The target was an Rrf2 family transcriptional regulator from unclassified Chloroflexota.

Target sequence, possibly a single domain of the protein: MRISTKGEYGIRAMLDLAHHYGEGYIQSSDIAERHQIPENYLCQLLITLRKAGLIRSRRGPQGGHMLSRPPEQISMAAVVIALEGPVAPMSCAQEGIVHDCHLGEACAVREVWLQITEATEKILEETSFRSLLQREKEGLAIRN

Starting nanobody (VHH) binder, numbered sequentially along the chain: EVQLVESGGGLVQAGGSLRLSCVASGILIRNNILAWYRQPPGNERDWVATIETHKTYYADSVKGRFTVSRDNAKNTLYLQMNSLEPEDTATYYCWDLLNQIWGQGTLVTVSS

Folding the sequences together gives this model.
């Protein structure tokens, strides 16, 4: 699994919204400036995140974006899958879509890929945006 | 074609229970991220619950009363709703994160 620019910028945007959770709606221009993301690209990412149910958006001068639920209820798995799609290393190890799979002698190999997929999903699921914020806070405290 | 079809809605008295089903076709739900949303009459669609491979999440308003689960053999997502209240009245939708599709919805009406 390789995270693209889309995934990287999307995770940065979600971290920013998690950091400001409870402060109301956040404007995309502010997120873009804080994280040095091209604003047009960020707006496209925010549309994807909204369609995935991960953020809410509101128009108008008091509008912007916010997490749809508390950071402790949003996993890194949900965000990565929304932005990158399946986390499986091989197409035959993807769940949720019917695949052409040559099962003969490769059946045991597919089981290994499924195990890797499950392990990756578990790590991402156990990592909430609350825990990412906490790790960031602890890292800054160590530096100071 | 990828489709999600909800069923199990209906009229129930406060304090009662219902189990909603969401049958998937064209995809396998195993290890997928799936969610339940609801749209109360005249209101926006609200998040209810999410099931991931190893974790589940619930909105505060339903925590302890609702349970999301899946049956991989039947390719079906469930929402068990207990201790129903009139404010649970809504059209309930299932959502597939990977394919970004909604089901058609099933109406739940909770009377006092």
């Amino acid at each position: 699994m390789r995270i693209s620019t889309k995934g990287e910028y999307g995770i940065r945007a979600m971290l920013d919204l998690a950091h400001h959770y409870g402060e109301g709606y956040i404007q995309s221009s502010d997120i873009a400036e804080r994280h040095q993301i091209p604003e047009n690209y960020l707006c496209q990412l925010l549309i994807t995140l909204r369609k995935a149910g991960l953020i809410r958006s509101r128009r108008g001068p008091q509008g912007g974006h916010m997490l749809s639920r508390p950071p402790e209820q949003i996993s890194m798995a949900a965000v990565v899958i929304a932005l990158e799609g399946p986390v499986a290393p091989m197409s035959c190890a993807q769940e949720g879509i019917v695949h052409d799979c040559h099962l003969g002698e490769a059946c045991a190999v597919r089981e290994v890929w499924l195990q890797i997929t499950e392990a990756t999903e578990k790590i991402l699921e156990e990592t909430s945006f609350r825990s990412l914020l906490q790790r960031e806070k602890e890292g800054l405290a160590i530096r100071n | 074609e990828v489709q999600l079809v909800e069923s199990g809605g209906g009229l129930v008295q406060a304090g009662g229970s219902l189990r909603l089903s969401c049958v998937a076709s064209g995809i396998l739900i195993r290890n997928n991220i799936l969610a339940w949303y609801r749209q109360p009459p005249g209101n926006e669609r609200d998040w209810v619950a999410t099931i991931e491979t190893h974790k589940t999440y619930y909105a505060d308003s339903v925590k302890g009363r609702f349970t999301v689960s899946r049956d991989n053999a039947k390719n079906t997502l469930y929402l068990q709703m207990n201790s129903l209240e009139p404010e649970d009245t809504a059209t309930y939708y299932c959502w597939d994160l990977l394919n970004q599709i909604w089901g058609q919805g099933t109406l739940v009406t909770v009377s006092s």

All structures and binding outcomes below came from computed predictions of the interface, not from measurements.

## Trial 1: N31→K

The modelled interface after N31→K was plausibly as stable as that of the starting design, which remained the reference (the best design so far). In CDR1, N31 had rested against target E95. The lysine instead formed a salt bridge with target E118, while binder R30 paired with E95 and binder L98 reached target I81. These added contacts brought no predicted advantage.

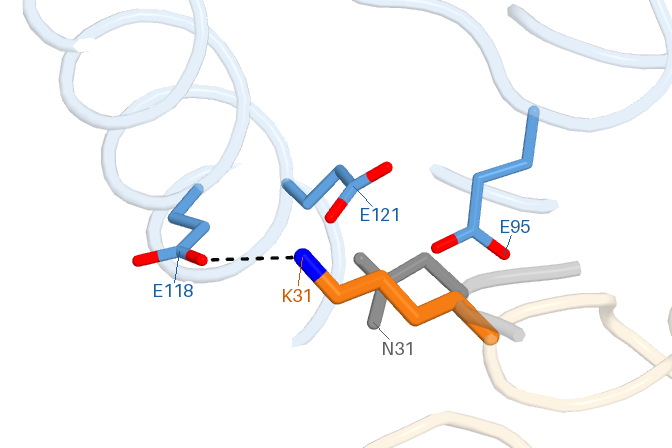
N31→K near target E95, E118 and E121, with the old side chain in gray, the new one in orange and target residues in blue. Each close-up shows one of several predicted models, with close polar atoms joined by dashes; the text counts only contacts that most of the models share.

## Trial 2: E52→Q/Y57→F

With E52→Q/Y57→F, predicted binding deteriorated sharply versus the reference. In CDR2, E52 had hydrogen-bonded to target S75 and lain against target E125 despite their like charges. Y57 had contacted target Q73 and hydrogen-bonded to the E125 backbone. The variant could not be placed reliably on the target, so its contacts were unknown, and neither substitution could be singled out.

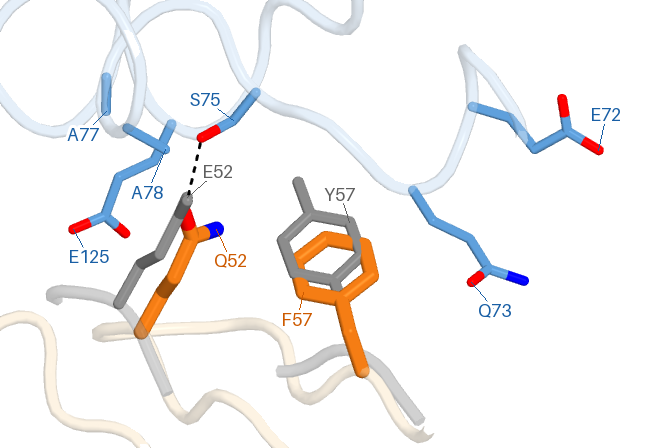
E52→Q/Y57→F with target Q73, S75 and E125.

## Trial 3: T53→R/Y57→F

Swapped into the reference, T53→R/Y57→F boosted predicted binding, and both substitutions were carried forward. In CDR2, T53 had hydrogen-bonded to target E125. Arginine kept the backbone hydrogen bond and extended its positive charge into an acidic patch, forming salt bridges with target E95, E118 and E121. F57 still lay against target Q73 but lacked tyrosine's bond to the E125 backbone. Binder H54 and K55 also settled against E125, and binder L98 against target I81.

This trial could not divide the credit between the substitutions. It did show that F57 could be accommodated, casting suspicion on E52→Q in trial 2.

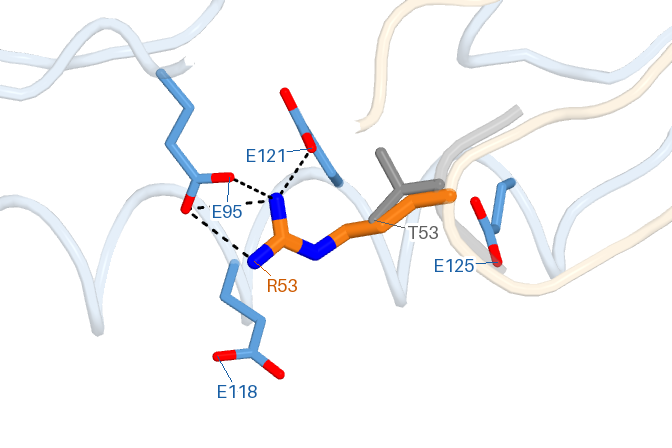
T53→R with target E95, E118, E121 and E125.

## Trial 4: K55→R/F57→W

The K55→R/F57→W variant was predicted to be a much weaker binder than the reference. In CDR2, K55 had lain against target E125 and made a backbone hydrogen bond with it, while F57 contacted target Q73. No dependable binding geometry emerged for the variant. Both new side chains were larger, so crowding was possible, but the loss could not be assigned to either.

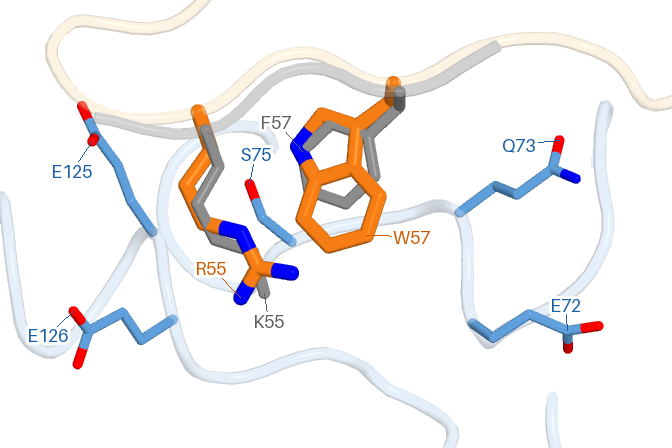
K55→R/F57→W with target Q73, S75, E125 and E126.

## Trial 5: R53→P

Introduced into the reference, R53→P produced no net change in predicted binding, and arginine was retained. Proline gave up the salt bridges to target E95, E118 and E121 and the backbone hydrogen bond to target E125, and simply rested against E125. The salt bridges were therefore apparently not essential. Proline's restricted backbone may have compensated by holding CDR2 in a suitable shape.

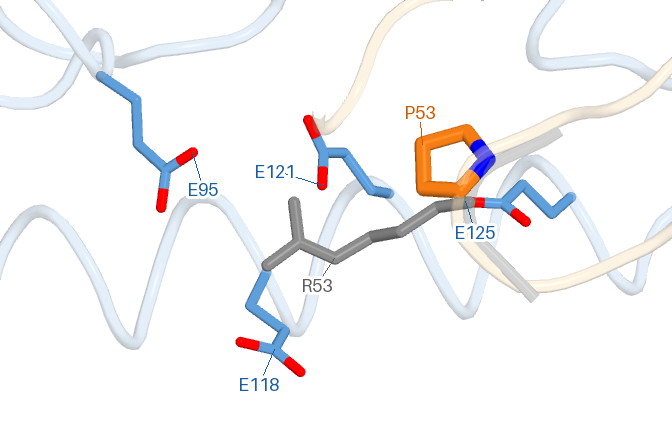
R53→P with target E95, E118, E121 and E125.

## Trial 6: H54→R

The modelled interface after H54→R was plausibly less stable, and the substitution was dropped. This CDR2 histidine had sat against target E125, hydrogen-bonding through both side chain and backbone. Arginine kept the backbone bond, formed salt bridges with target E118 and E125, and touched target K122, while binder L98 lost target I81. Charge pairing on this acidic helix was evidently insufficient, perhaps because the compact ring fitted better than a long cation beside K122.

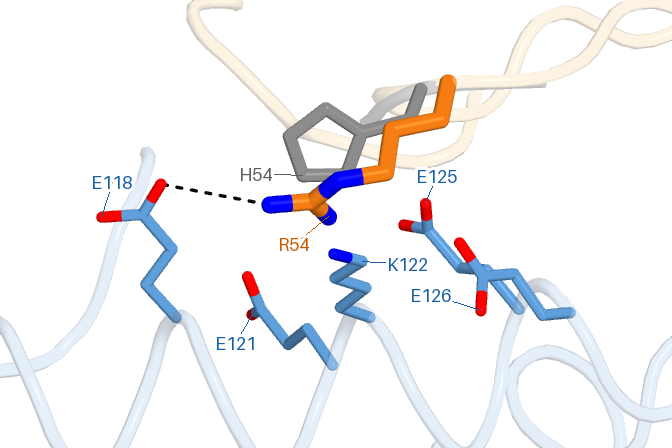
H54→R with target E118, K122 and E125.

## Trial 7: F57→V

With F57→V, predicted binding fell far below that of the reference, which kept phenylalanine. Valine still touched target Q73, but binder I33 lost its packing on target A78, and binder K55 its packing on target E125. A new hydrogen bond from binder Y37 to the backbone of target G53 did not compensate. The short side chain may have filled the space beside Q73 poorly and let the binder shift.

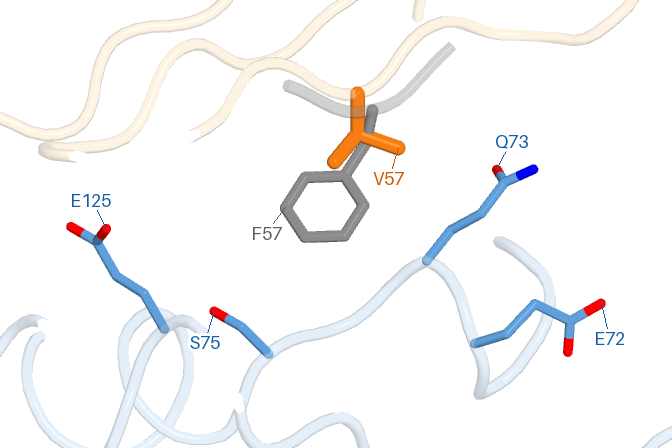
F57→V with target Q73, S75 and E125.

## Trial 8: L98→F

Swapped into the reference, L98→F impaired predicted binding and was not kept. This CDR3 leucine had covered target I81, at the end of a helical contact patch, and the nearby loop residues G85 and P86. Phenylalanine reached only I81, and binder I33 again lost target A78. A flat, rigid ring probably followed this nonpolar surface less closely than leucine did.

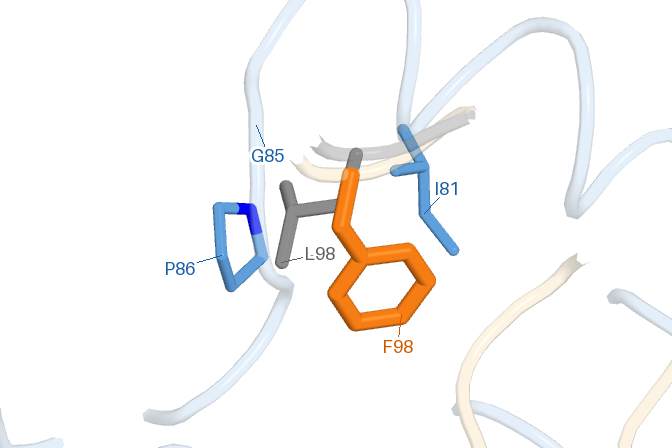
L98→F with target I81, G85 and P86.

## Trial 9: R53→N

The R53→N variant was a weaker predicted binder than the reference and was set aside. Asparagine lay against target E125 and hydrogen-bonded to it but made none of arginine's salt bridges. Binder N31 also lost a hydrogen bond to target E95, and binder L98 lost target I81. Since proline had been tolerated, missing charge alone was an incomplete explanation. Asparagine may have offered neither arginine's charged reach nor proline's rigidity.

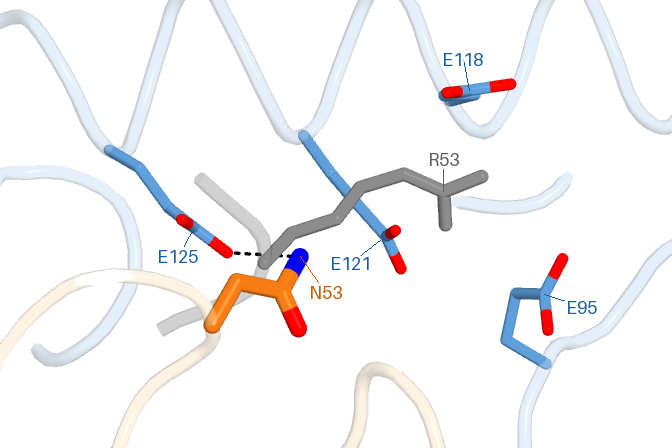
R53→N with target E95, E118, E121 and E125.

## Trial 10: K55→T

Introduced into the reference, K55→T left predicted binding about the same, and lysine stayed. Threonine preserved the backbone hydrogen bond to target E125 and replaced lysine's packing with a further hydrogen bond to that residue. Lysine had formed no salt bridge there, which may explain why its charge was dispensable.

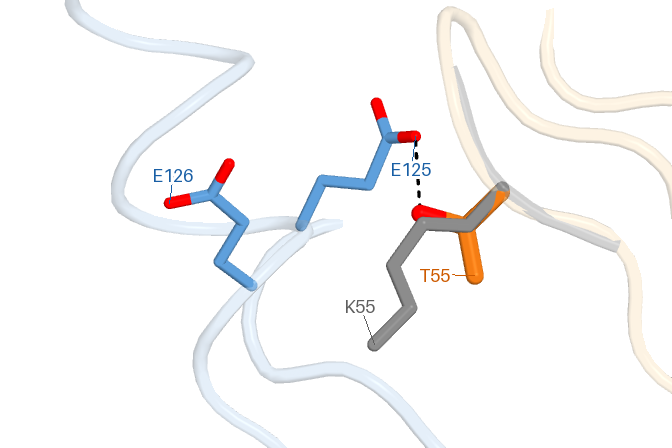
K55→T with target E125 and E126.

## Trial 11: K55→V

The modelled interface after K55→V was plausibly more stable, and this variant became the reference. Valine rested against target E125 without the earlier backbone hydrogen bond. Binder F57 extended its contact to target S75, while binder H54 lost packing on E125. Valine resembles threonine in shape but has a methyl in place of the hydroxyl, so the gain suggested a preference for a compact nonpolar group. Even a glutamate offers methylene groups to pack against.

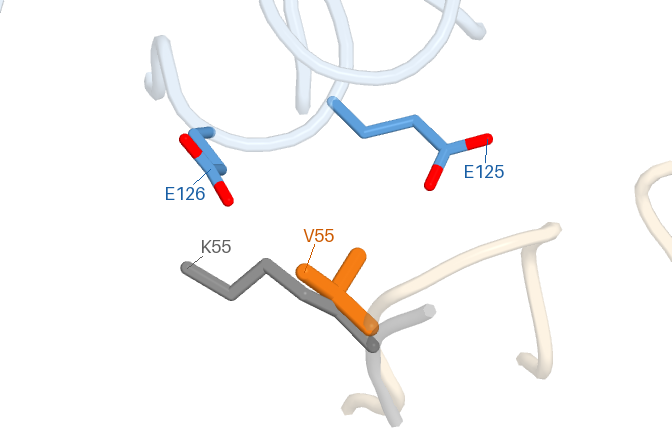
K55→V with target E125 and E126.

## Trial 12: N32→H

With N32→H, predicted binding improved over the reference, and the substitution was carried forward. This CDR1 asparagine had made no consistent contact with the target. Histidine formed a hydrogen bond to the backbone of E95, in a target loop. Its ring probably placed a polar nitrogen where the shorter amide could not, adding an anchor without displacing others.

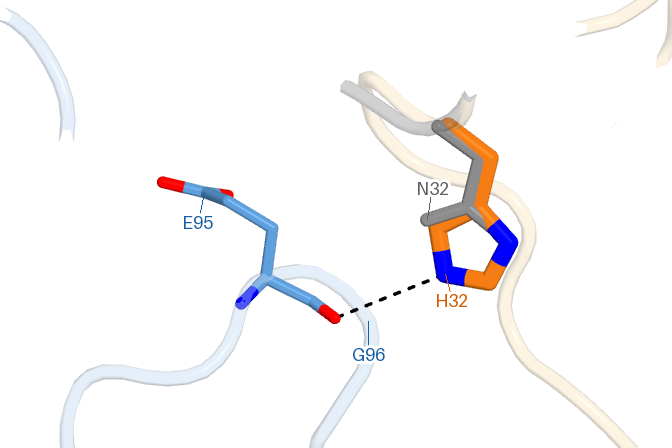
N32→H with target E95 and G96.

## Trial 13: L28→D/F57→L

Swapped into the reference, L28→D/F57→L did not appreciably alter predicted binding, and neither substitution was adopted. In CDR1, aspartate touched target G96 as leucine had. In CDR2, L57 kept the contact with target Q73 but lost S75. Leucine, being larger than valine, may have filled position 57 adequately, although opposing effects of the two substitutions could not be excluded.

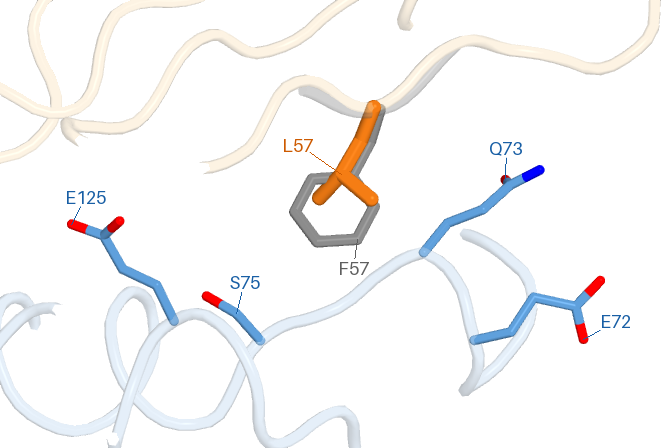
F57→L with target Q73, S75 and E125.

## Trial 14: T50→R

The T50→R variant was predicted to bind far more weakly than the reference and was discarded. At the start of CDR2, T50 had only grazed target R69. Arginine gained a hydrogen bond to the backbone of target Q73 but brought its positive charge close to R69. Repulsion, possibly with crowding, was the likely cause, as this part of the target differed in charge from the acidic helix.

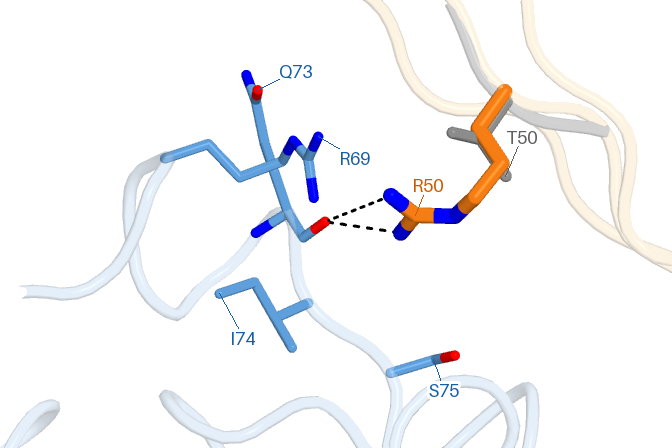
T50→R with target R69, Q73 and S75.

## Trial 15: R53→L

Introduced into the reference, R53→L produced a large loss in predicted binding, so arginine remained. Leucine preserved the packing on target E118 and the backbone hydrogen bond to target E125, but lost the salt bridges to E95, E118 and E121. It probably set a bulky nonpolar group among carboxylates with neither a countercharge nor proline's backbone restraint. Proline had been tested in an earlier reference, however, so that comparison was indirect.

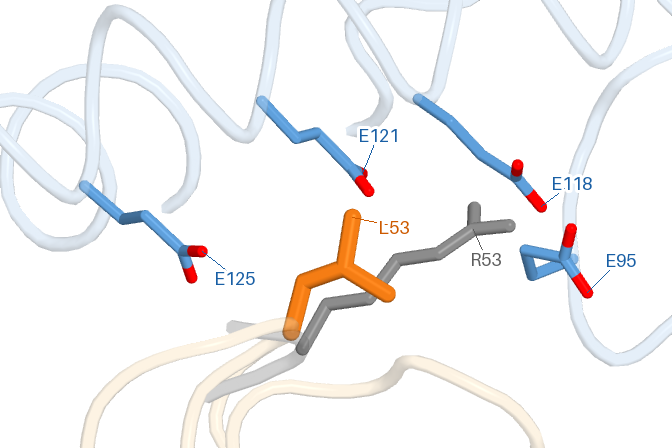
R53→L with target E95, E118, E121 and E125.

## Trial 16: V55→K

The modelled interface after the reversion V55→K was plausibly less stable, and valine was kept. Where valine had packed against target E125, lysine only brushed E125 and E126, and binder F57 lost target S75. This mirrored trial 11 and supported the inference that close nonpolar packing mattered more here than a positive charge near the glutamates.

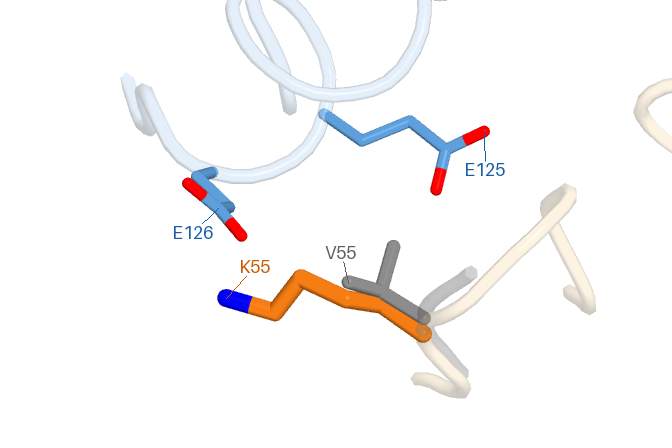
V55→K with target E125 and E126.

## Trial 17: F57→Y

With the reversion F57→Y, predicted binding deteriorated sharply, and the reference was unchanged. Tyrosine contacted target Q73 but not S75, and did not recover its original hydrogen bond to the E125 backbone. Binder R53 lost its salt bridge to target E118, although binder L97 gained contact with target A82. The hydroxyl may have displaced CDR2 in this setting. The result suggested that Y57→F had contributed to the gain in trial 3, although other positions had changed since.

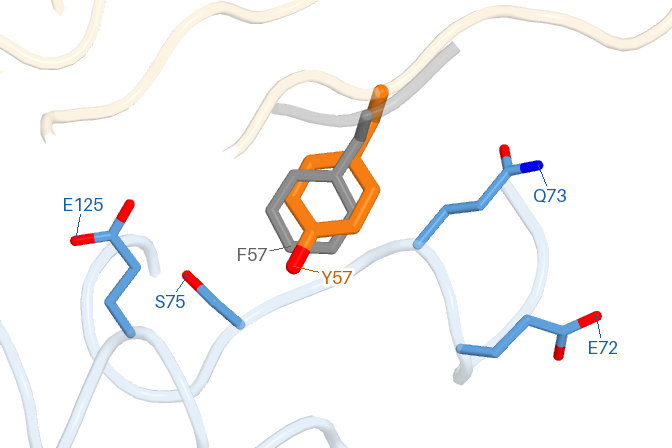
F57→Y with target Q73, S75 and E125.

## Final design and target preferences

The best design overall came from trial 12 and carried N32→H/T53→R/K55→V/Y57→F. It was predicted to bind far better than the starting design, with a confidently modelled interface.

Final sequence: EVQLVESGGGLVQAGGSLRLSCVASGILIRNHILAWYRQPPGNERDWVATIERHVTFYADSVKGRFTVSRDNAKNTLYLQMNSLEPEDTATYYCWDLLNQIWGQGTLVTVSS

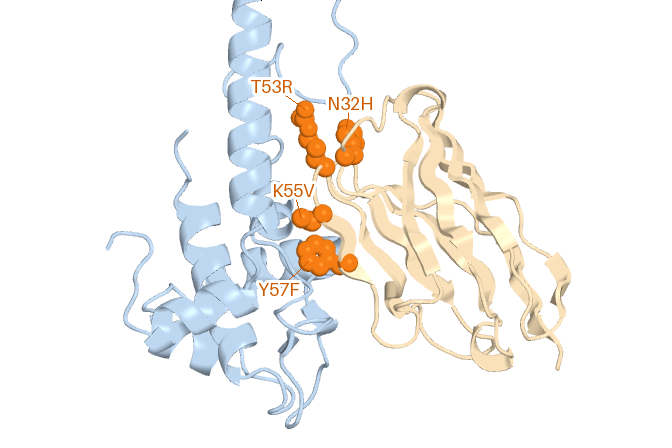
The final complex, with the target in pale blue, the binder in pale orange and side chains that differ from the start as orange spheres.

Along the target's acidic helix, the predictions favored a CDR2 with arginine at 53 reaching E118, E121 and loop residue E95, histidine at 54 against K122 and E125, and compact, nonpolar valine at 55. Proline was tolerated at 53, whereas asparagine and especially leucine were not. Beside target Q73 and S75, position 57 favored phenylalanine, with leucine a possible alternative and valine and tyrosine strongly disfavored. Binder E52, hydrogen-bonded to S75, appeared worth preserving, although it was never changed alone.

In CDR1, the predictions favored histidine at 32 for its bond to the target's E95 backbone. Binder I33, W95, L97 and L98 covered the nonpolar surface formed by target A52, A77, A78, I81, G85 and P86, while binder W47, Y58 and D60 engaged the loop bearing R69 and Q73. Of these supporting positions, only 98 was varied, and leucine was preferred to phenylalanine.

The predictions did not favor adding positive charge indiscriminately. It brought nothing at binder position 31, was detrimental at 54, was inferior to valine at 55, and was especially costly at 50, next to target R69.